The binder covered a surface made of β-strands, their adjoining loops and the flanking helices, on which charged side chains lay beside exposed hydrophobic ones. This surface belonged to a response regulator receiver domain-containing protein from Belnapia, and the binder was a nanobody (VHH) of 117 residues.

Target sequence: MVDHEWTRDSAQPRQLRVLVAEDEALIGMAVAYELEQRGHVVTMAGDGQKALELVAQFGAFDALVTDMQMPRLRGDELARQMRARFPDMPIVVMSANHVPEATMALEALGGPITILTKPTPFGHLADELERLERERLR

Starting nanobody sequence: QVQLAESGGGLVQPGGSLRLSCSASGGVSRIREMGWYRQAPGKQRELVASILGIGNGRTNYADSVKGRFTISRDNVEKRVYLEMNNLKPEDTAVYYCNARTVFDAYWGQGTQVTVSS

Backbone model:
């Protein structure tokens, strides 16, 4: 029914398996909706520990979108563990406030990563994720 | 809600072929990805192959099966197939069908594949 493949005639964006770690259900659903409108496939985790469990159970995902503040495992620690396992995975971290120390630590991990301060339009989040993926591919 | 039924397992000699089938029912429109996982005795369950349920149907394969196994979908019959060629004793395992939605995952009961001379 939905034909959202008409984004570009010369190249189509790679369809990503995106893990979304977010403890607020409505925000998670809105992110998932936006990414699915872009043609990506979303798996939701309600906290960082569940995200790690899903990776262990189902194998590699193509990208991570995570909130900074989550129960059981914070988003910055999730990003650190995911980067250690997946050196090239695009990671987008959403944070409620500018936190220079956490931002510096995340950027020091290396690889494709960006930190977005809320509120951020979900379209911008999706654009950034896709930009990181394009940069990964070179 | 989503129910999965596997078939096609069995005993086969090394170098042989099998075709596994998985049918999905109940809430099928919510499925985003389907796949096959396997578990050998004493090992953890591992991905064999998966296929996206939307878009272009991008596939993913474990390195150990690339070039030998092919996953495919039949959207009309709501089935997923695993064509297994050039089977090796190391492929012996229980094979499980899996379906994932955004929030949930569903598993079949499994079908045994045994590769032995």
């Amino acid at each position: 029914m939905v034909d959202h493949e008409w984004t570009r005639d010369s190249a189509q964006p790679r369809q990503l398996r995106v893990l979304v770690a977010e403890d607020e259900a409505l925000i998670g659903m809105a992110v998932a909706y936006e990414l699915e409108q872009r043609g990506h496939v979303v798996t939701m985790a309600g906290d960082g520990q569940k995200a790690l469990e899903l990776v262990a159970q189902f194998g590699a995902f193509d990208a991570l979108v995570t909130d900074m503040q989550m129960p059981r495992l914070r988003g910055d620690e999730l990003a650190r563990q995911m980067r250690a396992r997946f050196p090239d995975m695009p990671i987008v971290v959403m944070s409620a406030n500018h936190v220079p120390e956490a931002t510096m630590a995340l950027e020091a991990l290396g690889g494709p990563i960006t930190i977005l301060t809320k509120p951020t339009p979900f379209g911008h989040l999706a654009d950034e994720l896709e930009r990181l993926e394009r940069e990964r591919l070179r | 809600q989503v129910q999965l039924a596997e078939s096609g397992g069995g005993l086969v000699q090394p170098g042989g072929s099998l075709r596994l089938s998985c049918s999905a029912s109940g809430g099928v429109s919510r499925i985003r990805e389907m796949g096959w996982y396997r578990q050998a005795p004493g090992k953890q369950r591992e991905l064999v192959a998966s296929i996206l349920g939307i878009g272009n149907g991008r596939t993913n394969y474990a390195d150990s099966v690339k070039g030998r196994f092919t996953i495919s979908r039949d959207n009309v019959e709501k089935r997923v197939y695993l064509e297994m060629n050039n089977l090796k004793p190391e492929d012996t395992a229980v094979y499980y069908c899996n379906a994932r939605t955004v929030f949930d995952a569903y598993w079949g009961q499994g079908t045994q594949v045994t590769v032995s001379s």

Residues were numbered sequentially along each chain, without an antibody numbering scheme. All structures were computed, and each mutation's effect was judged from the score a structure predictor gave the interface, so nothing was measured.

In the starting model, the nanobody's CDR1 formed salt bridges, CDR2 lay against the target's Gln15, Arg17 and Val41, and CDR3 reached across to the target's Met29, Met44 and Phe58. Framework residues Tyr37 and Trp107 of the nanobody also rested on Phe58. Each round was built on and compared with the best design up to that point, called the working design. Mutations always refer to the nanobody.

In round 1, N98Y was predicted to weaken binding greatly. The original Asn98, in CDR3, only grazed the target's helical Phe58, and with tyrosine there the complex could not be modelled reliably. With so little direct contact to lose, a plausible inference was that the ring crowded its surroundings or disturbed the base of the loop.

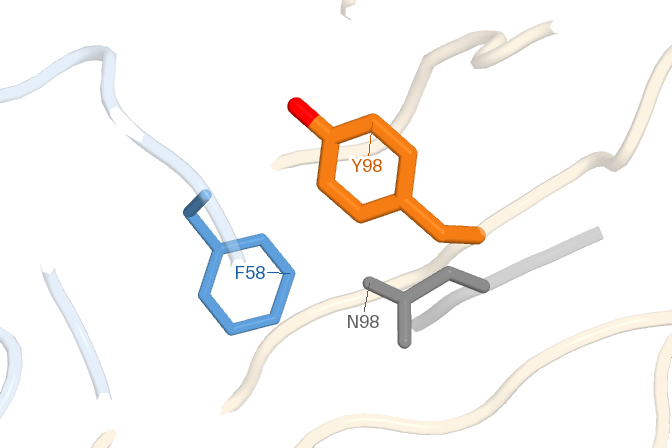
N98Y is shown near the target's Phe58, with the old side chain in gray, the new one in orange and target residues in blue. Here and below, any dashes link polar atoms that lie close in one sampled model; the discussion ignores those that don't recur across predictions.

Round 2 combined S50R/I54L/R58K/F103L and was strongly disfavored by the calculation. In CDR2, Ser50 had hydrogen-bonded to the target's Arg17, Ile54 had lain against Val41, and Arg58 had formed a salt bridge with Asp62, while Phe103 in CDR3 had covered Met29 and Met44. No dependable pose emerged. An arginine at position 50 may have repelled Arg17, but no single mutation could be blamed.

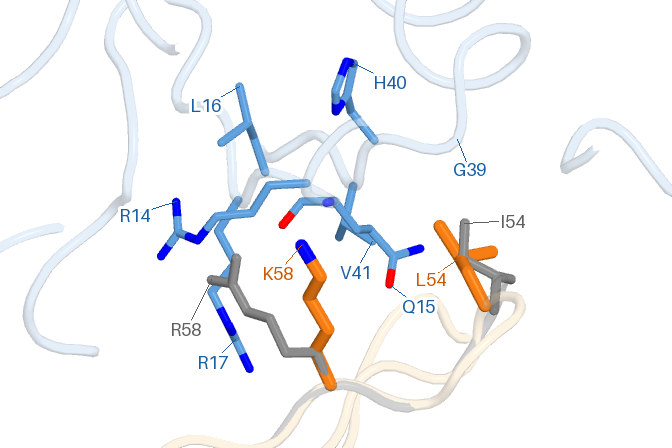
R58K and I54L are shown near the target's Arg14, Gln15, Arg17 and Val41, with the variant laid onto the earlier pose.

L52Y, in round 3, was expected to give a weaker binder. Leu52 in CDR2 had packed against the target's Gln15, Arg17 and Val41. Tyrosine kept these contacts and added hydrogen bonds to the backbone of Gln15 and Arg17, but the pose shifted, and the nanobody's Arg58 settled against Gln15 and away from Arg17. The contacts alone did not explain the decline, although accommodating the hydroxyl may have cost a better overall fit.

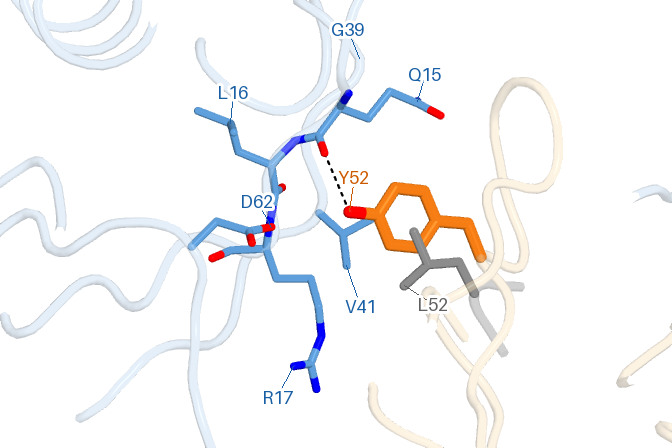
L52Y is shown with the target's Gln15, Leu16, Arg17, Val41 and Asp62.

Round 4 tested N98F, which was far inferior by the score. The light touch of Asn98 on the target's Phe58 again gave way to an unreliable model. Since phenylalanine fared as tyrosine had, the difficulty probably lay in the bulky ring or the loss of asparagine, and not in the hydroxyl.

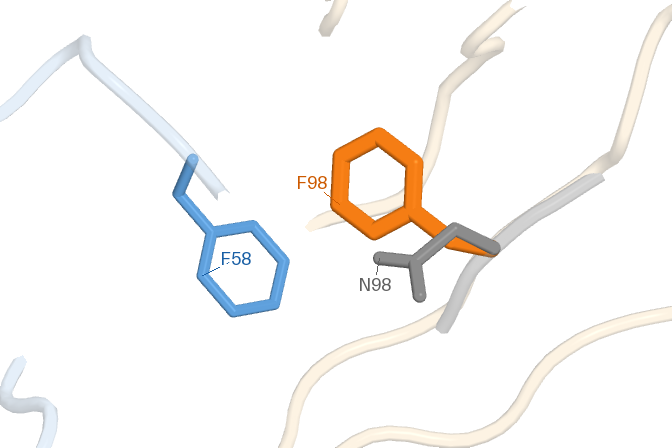
N98F is shown beside the target's Phe58.

The R32H/N56Y/R58D/R100I variant of round 5 was expected to be a much weaker binder. It removed the arginines that paired with the target's Glu36 (Arg32, in CDR1) and Asp62 (Arg58), replaced Arg100 beside Thr43 and Phe58, and enlarged Asn56 near Gln15. The nanobody could not be placed with any certainty. Losing the salt bridges and bringing an aspartate toward Asp62 were possible causes that this round could not separate.

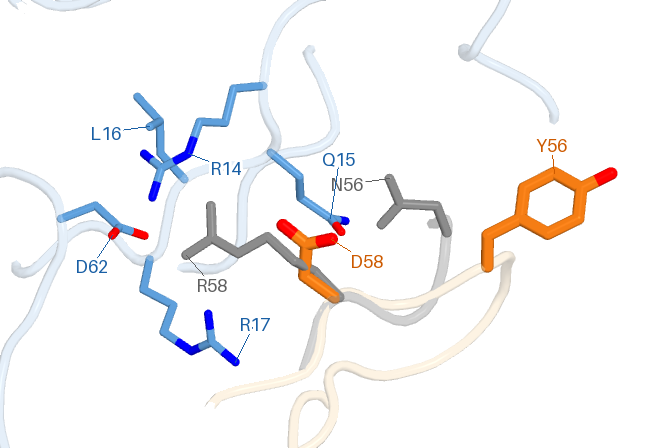
R58D and N56Y are shown near the target's Arg14, Gln15, Arg17 and Asp62, with the variant laid onto the earlier pose.

In round 6, N56Q left predicted binding essentially unchanged. Asparagine and glutamine alike only brushed the target's Gln15, so the longer amide found no new partner at this edge of CDR2. The mutation was not kept.

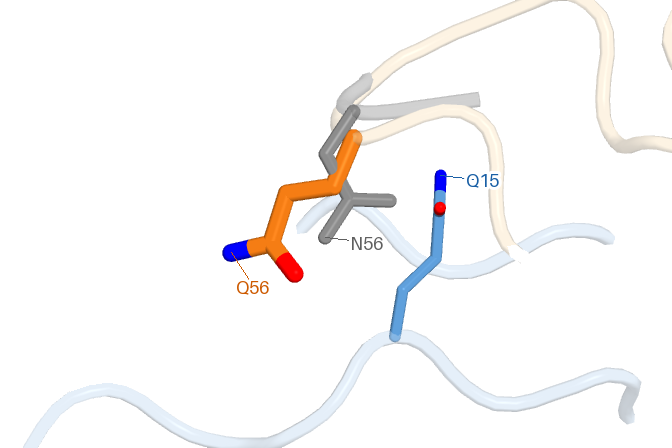
N56Q is shown next to the target's Gln15.

Round 7 introduced E33Q/I54F/G55L/A105L, and the calculation disfavored it heavily. Glu33 in CDR1 had formed a salt bridge with the target's Arg17, which neutral glutamine could not reproduce. The other mutations added bulk where Ile54 met Val41, Gly55 skimmed Gln15 and Ala105 in CDR3 rested on Phe58. With no trustworthy pose, lost charge could not be distinguished from crowding.

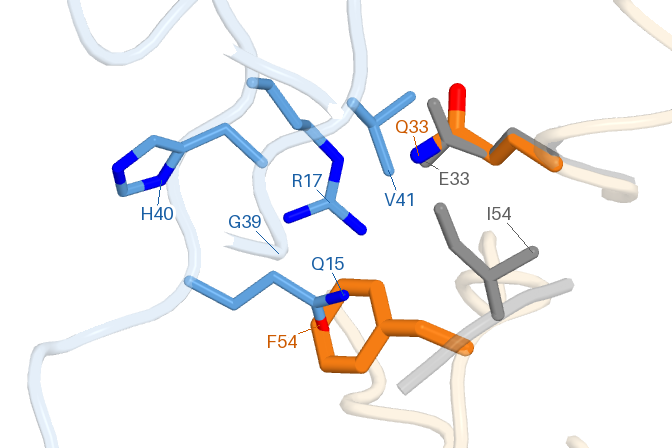
I54F and E33Q are shown near the target's Gln15, Arg17 and Val41, with the variant laid onto the earlier pose.

E33R alone, in round 8, was predicted to weaken binding sharply. Glu33 had both packed against the target's Arg17 and balanced its charge, and after the reversal no convincing complex was found. The likely reason was that attraction had become repulsion, suggesting that this strand arginine needed an acidic partner.

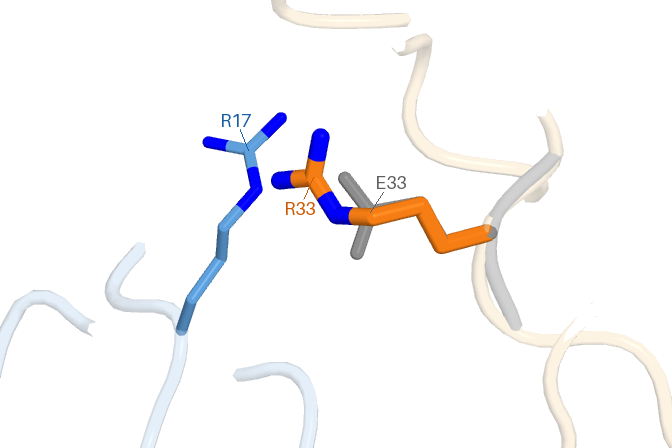
E33R is shown by the target's Arg17, with the variant laid onto the earlier pose.

Round 9 tested R100M, which was predicted to strengthen binding. Arg100 in CDR3 had hydrogen-bonded to the target's Thr43 and packed against Phe58, but it had also held a positive charge close to Arg17. Methionine gave up the hydrogen bond and kept the Phe58 contact with a flexible, uncharged side chain. Relief of the repulsion apparently outweighed the lost bond, and the variant became the working design.

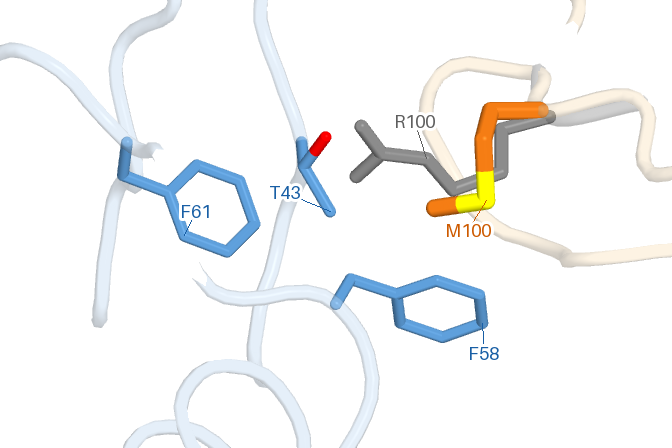
R100M is shown with the target's Thr43, Phe58 and Phe61.

In round 10, G57D/T101P/V102F/F103A was much inferior by the score and yielded no reliable pose. Gly57 and Thr101 had made only glancing contact with the target's Gln15 and Val42, respectively. Val102, however, had joined its backbone to that of the target's Met44 by hydrogen bonding, and Phe103 had covered Met29 and Met44. Proline may have distorted this stretch of CDR3, or moving the ring may have spoiled its packing.

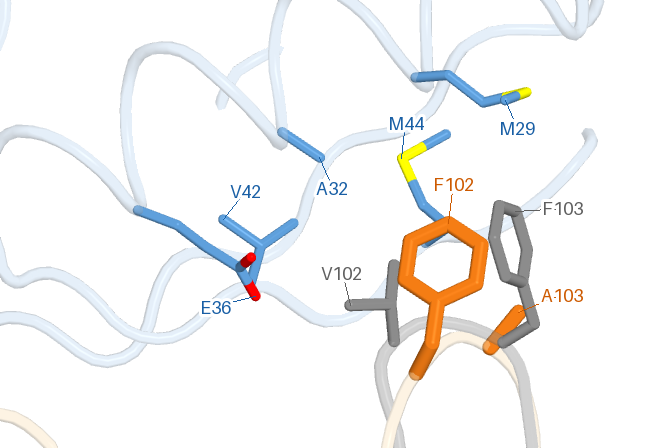
V102F and F103A are shown near the target's Met29, Ala32, Val42 and Met44, with the variant laid onto the earlier pose.

Round 11 brought together R32K/G55D/N56V/R58L and was expected to bind far more weakly. Lysine preserved the charge that Arg32 had offered the target's Glu36, and Gly55 and Asn56 had scarcely met Gln15. Leucine, though, could replace neither the salt bridge from Arg58 to the target's Asp62 nor its hydrogen bond to the Gln15 backbone. That loss, or the loss of glycine's flexibility, may have left the placement uncertain.

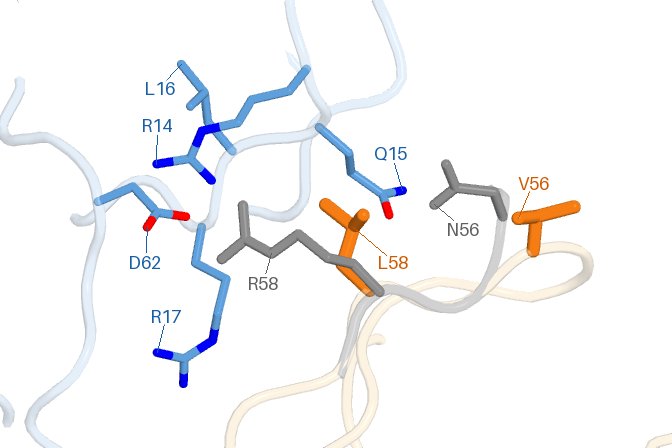
R58L and N56V are shown near the target's Arg14, Gln15, Arg17 and Asp62, with the variant laid onto the earlier pose.

F103M, in round 12, was about equal to the working design by the score. Phenylalanine had reached both Met29 and Met44 of the target, whereas methionine packed only against Met44. This suggested that a sizeable hydrophobic side chain on Met44 was sufficient, even without a ring. Phe103 was retained.

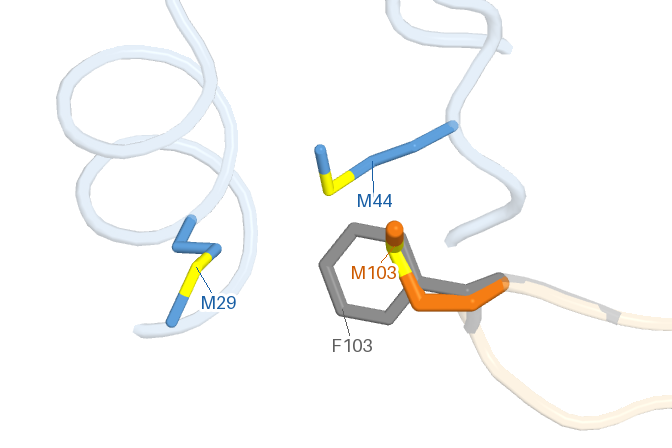
F103M is shown with the target's Met29 and Met44.

For round 13, I54W/G57A/N98P/A105L was predicted to weaken binding severely. The nanobody adopted a different pose, in which Trp54 had left the target's Gln15 and Val41 and merely grazed Tyr33, and Leu105 lay on Glu24 and Ile27 instead of Phe58. Ala57 and Pro98 made no consistent contact. The larger side chains or the proline may have been incompatible with the original fit.

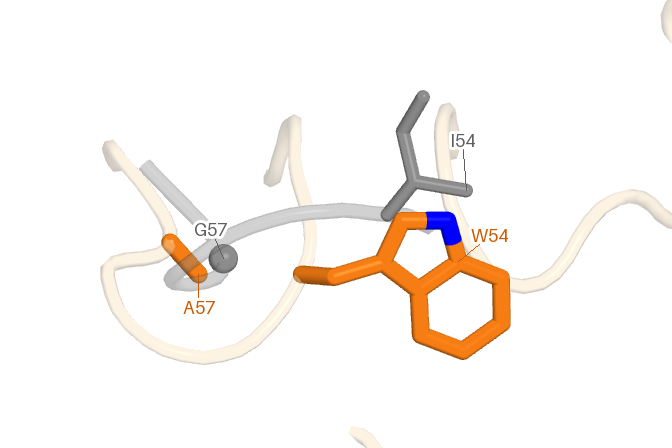
I54W and G57A are shown with the old binder laid onto the new pose and no target residue close enough to draw.

Round 14 tried G55H/N56Y/R58D/V102L, which the calculation disfavored by a wide margin. It placed rings where Gly55 and Asn56 had skirted the target's Gln15, reversed the charge facing Asp62, and enlarged Val102 against Met44. The model gave no credible pose. R58D and N56Y had also appeared together in round 5, but neither had been tested alone.

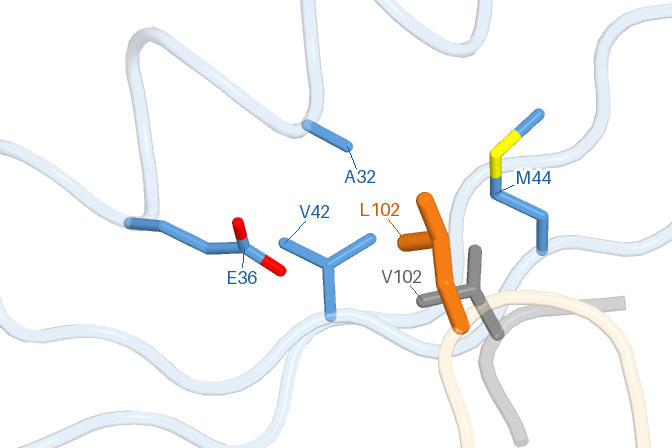
V102L is shown near the target's Ala32, Glu36, Val42 and Met44.

In round 15, L52F/I54T/N56S/A105S was expected to be a stronger binder. Phe52 kept leucine's contacts with the target's Gln15, Arg17 and Val41 and extended them to Leu16. Thr54 gave up isoleucine's packing on Val41 but retained the backbone hydrogen bond to Gln15 and added one from its side chain. Ser56 still only brushed Gln15, Ser105 remained on Phe58, and the nanobody's Met100 now also packed against Thr43. Fuller coverage of the strand and a polar partner for Gln15 plausibly helped, although no mutation could be credited alone. All four entered the working design.

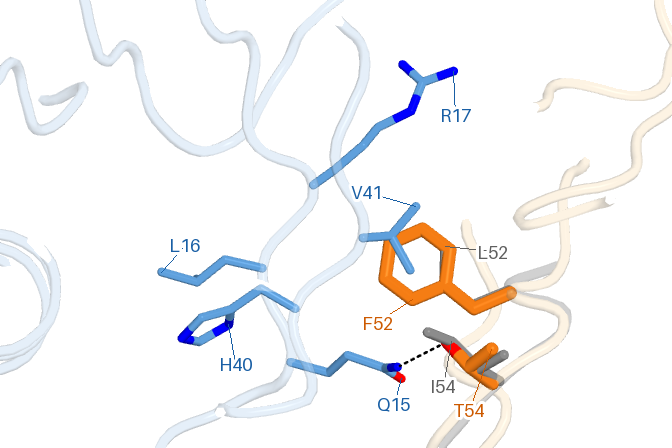
L52F and I54T are shown with the target's Gln15, Leu16, Arg17, His40 and Val41.

S29D, in round 16, made no appreciable difference to predicted binding and was not adopted. Neither serine nor aspartate at this CDR1 position made lasting contact with the target, so the added charge seemed to have no partner within reach.

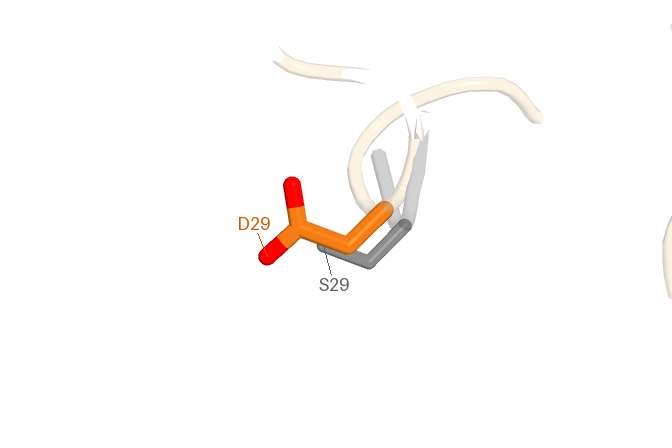
S29D is shown with no target residue close enough to draw.

Round 17 examined F52W/T54Y/G55L/R58S, a variant far inferior by the score. It enlarged Phe52 over the target's Leu16, Arg17 and Val41, enlarged Thr54 and Gly55 beside Gln15, and removed the salt bridge between Arg58 and the target's Asp62. No pose could be trusted. Crowding in CDR2 and the missing arginine were both reasonable explanations.

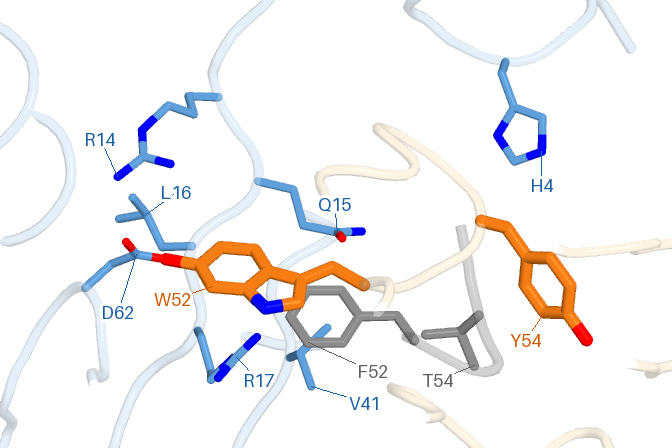
F52W and T54Y are shown near the target's Gln15, Leu16, Arg17, Val41 and Asp62.

In round 18, G53M was favored by the calculation and joined the working design. Neither glycine nor methionine at this CDR2 position touched the target consistently, so the contacts did not explain the gain. An indirect effect on the loop between Phe52 and Thr54 was possible.

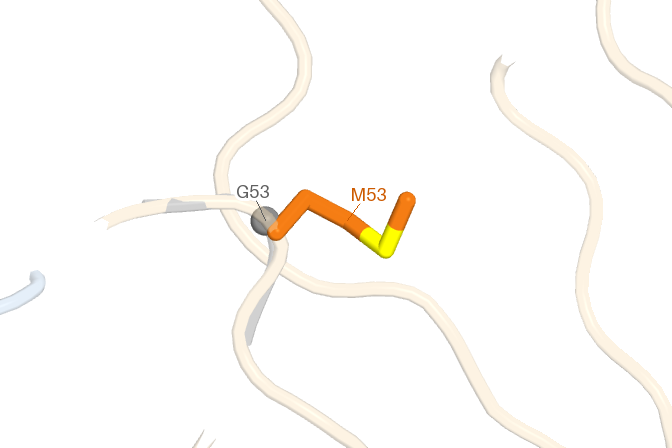
G53M is shown with no target residue near enough to draw.

The best design overall carried L52F/G53M/I54T/N56S/R100M/A105S. Its interface was modelled with confidence, and it was predicted to bind much more strongly than the starting nanobody.

Final nanobody sequence: QVQLAESGGGLVQPGGSLRLSCSASGGVSRIREMGWYRQAPGKQRELVASIFMTGSGRTNYADSVKGRFTISRDNVEKRVYLEMNNLKPEDTAVYYCNAMTVFDSYWGQGTQVTVSS

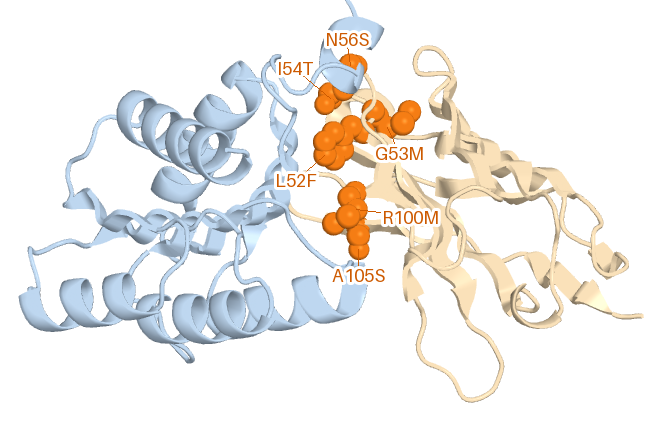
The whole final complex is shown with the target in pale blue, the binder in pale orange and the side chains that differ from the start as orange spheres.

Taken together, the predictions favored a binder that respected the charge of the target's Arg17, with acidic Glu33 as its partner and uncharged methionine at nearby position 100. Arginine at either position was disfavored in single-mutation comparisons. The best design also kept Arg32 against the target's Glu36 and Arg58 against Asp62 and the Gln15 backbone. Every variant that replaced either arginine was strongly disfavored, though always alongside other mutations.

In CDR2, the favored combination placed phenylalanine at position 52 over the target's Leu16, Arg17 and Val41, and small, polar threonine at 54 beside Gln15. Methionine was preferred to glycine at 53 for reasons the contacts did not reveal. In CDR3, the best design retained Val102, backbone to backbone with the target's Met44, and a large hydrophobic residue at 103, where phenylalanine and methionine served about equally. The target's Phe58 was enclosed by the nanobody's Tyr37, Met100, Trp107 and a small residue at 105.

The predictions argued against aromatic rings at position 98 and tyrosine at 52, whose extra hydrogen bonds brought no benefit. On the weaker evidence of combined mutations, they also argued against bulky side chains at 54, 55 and 105.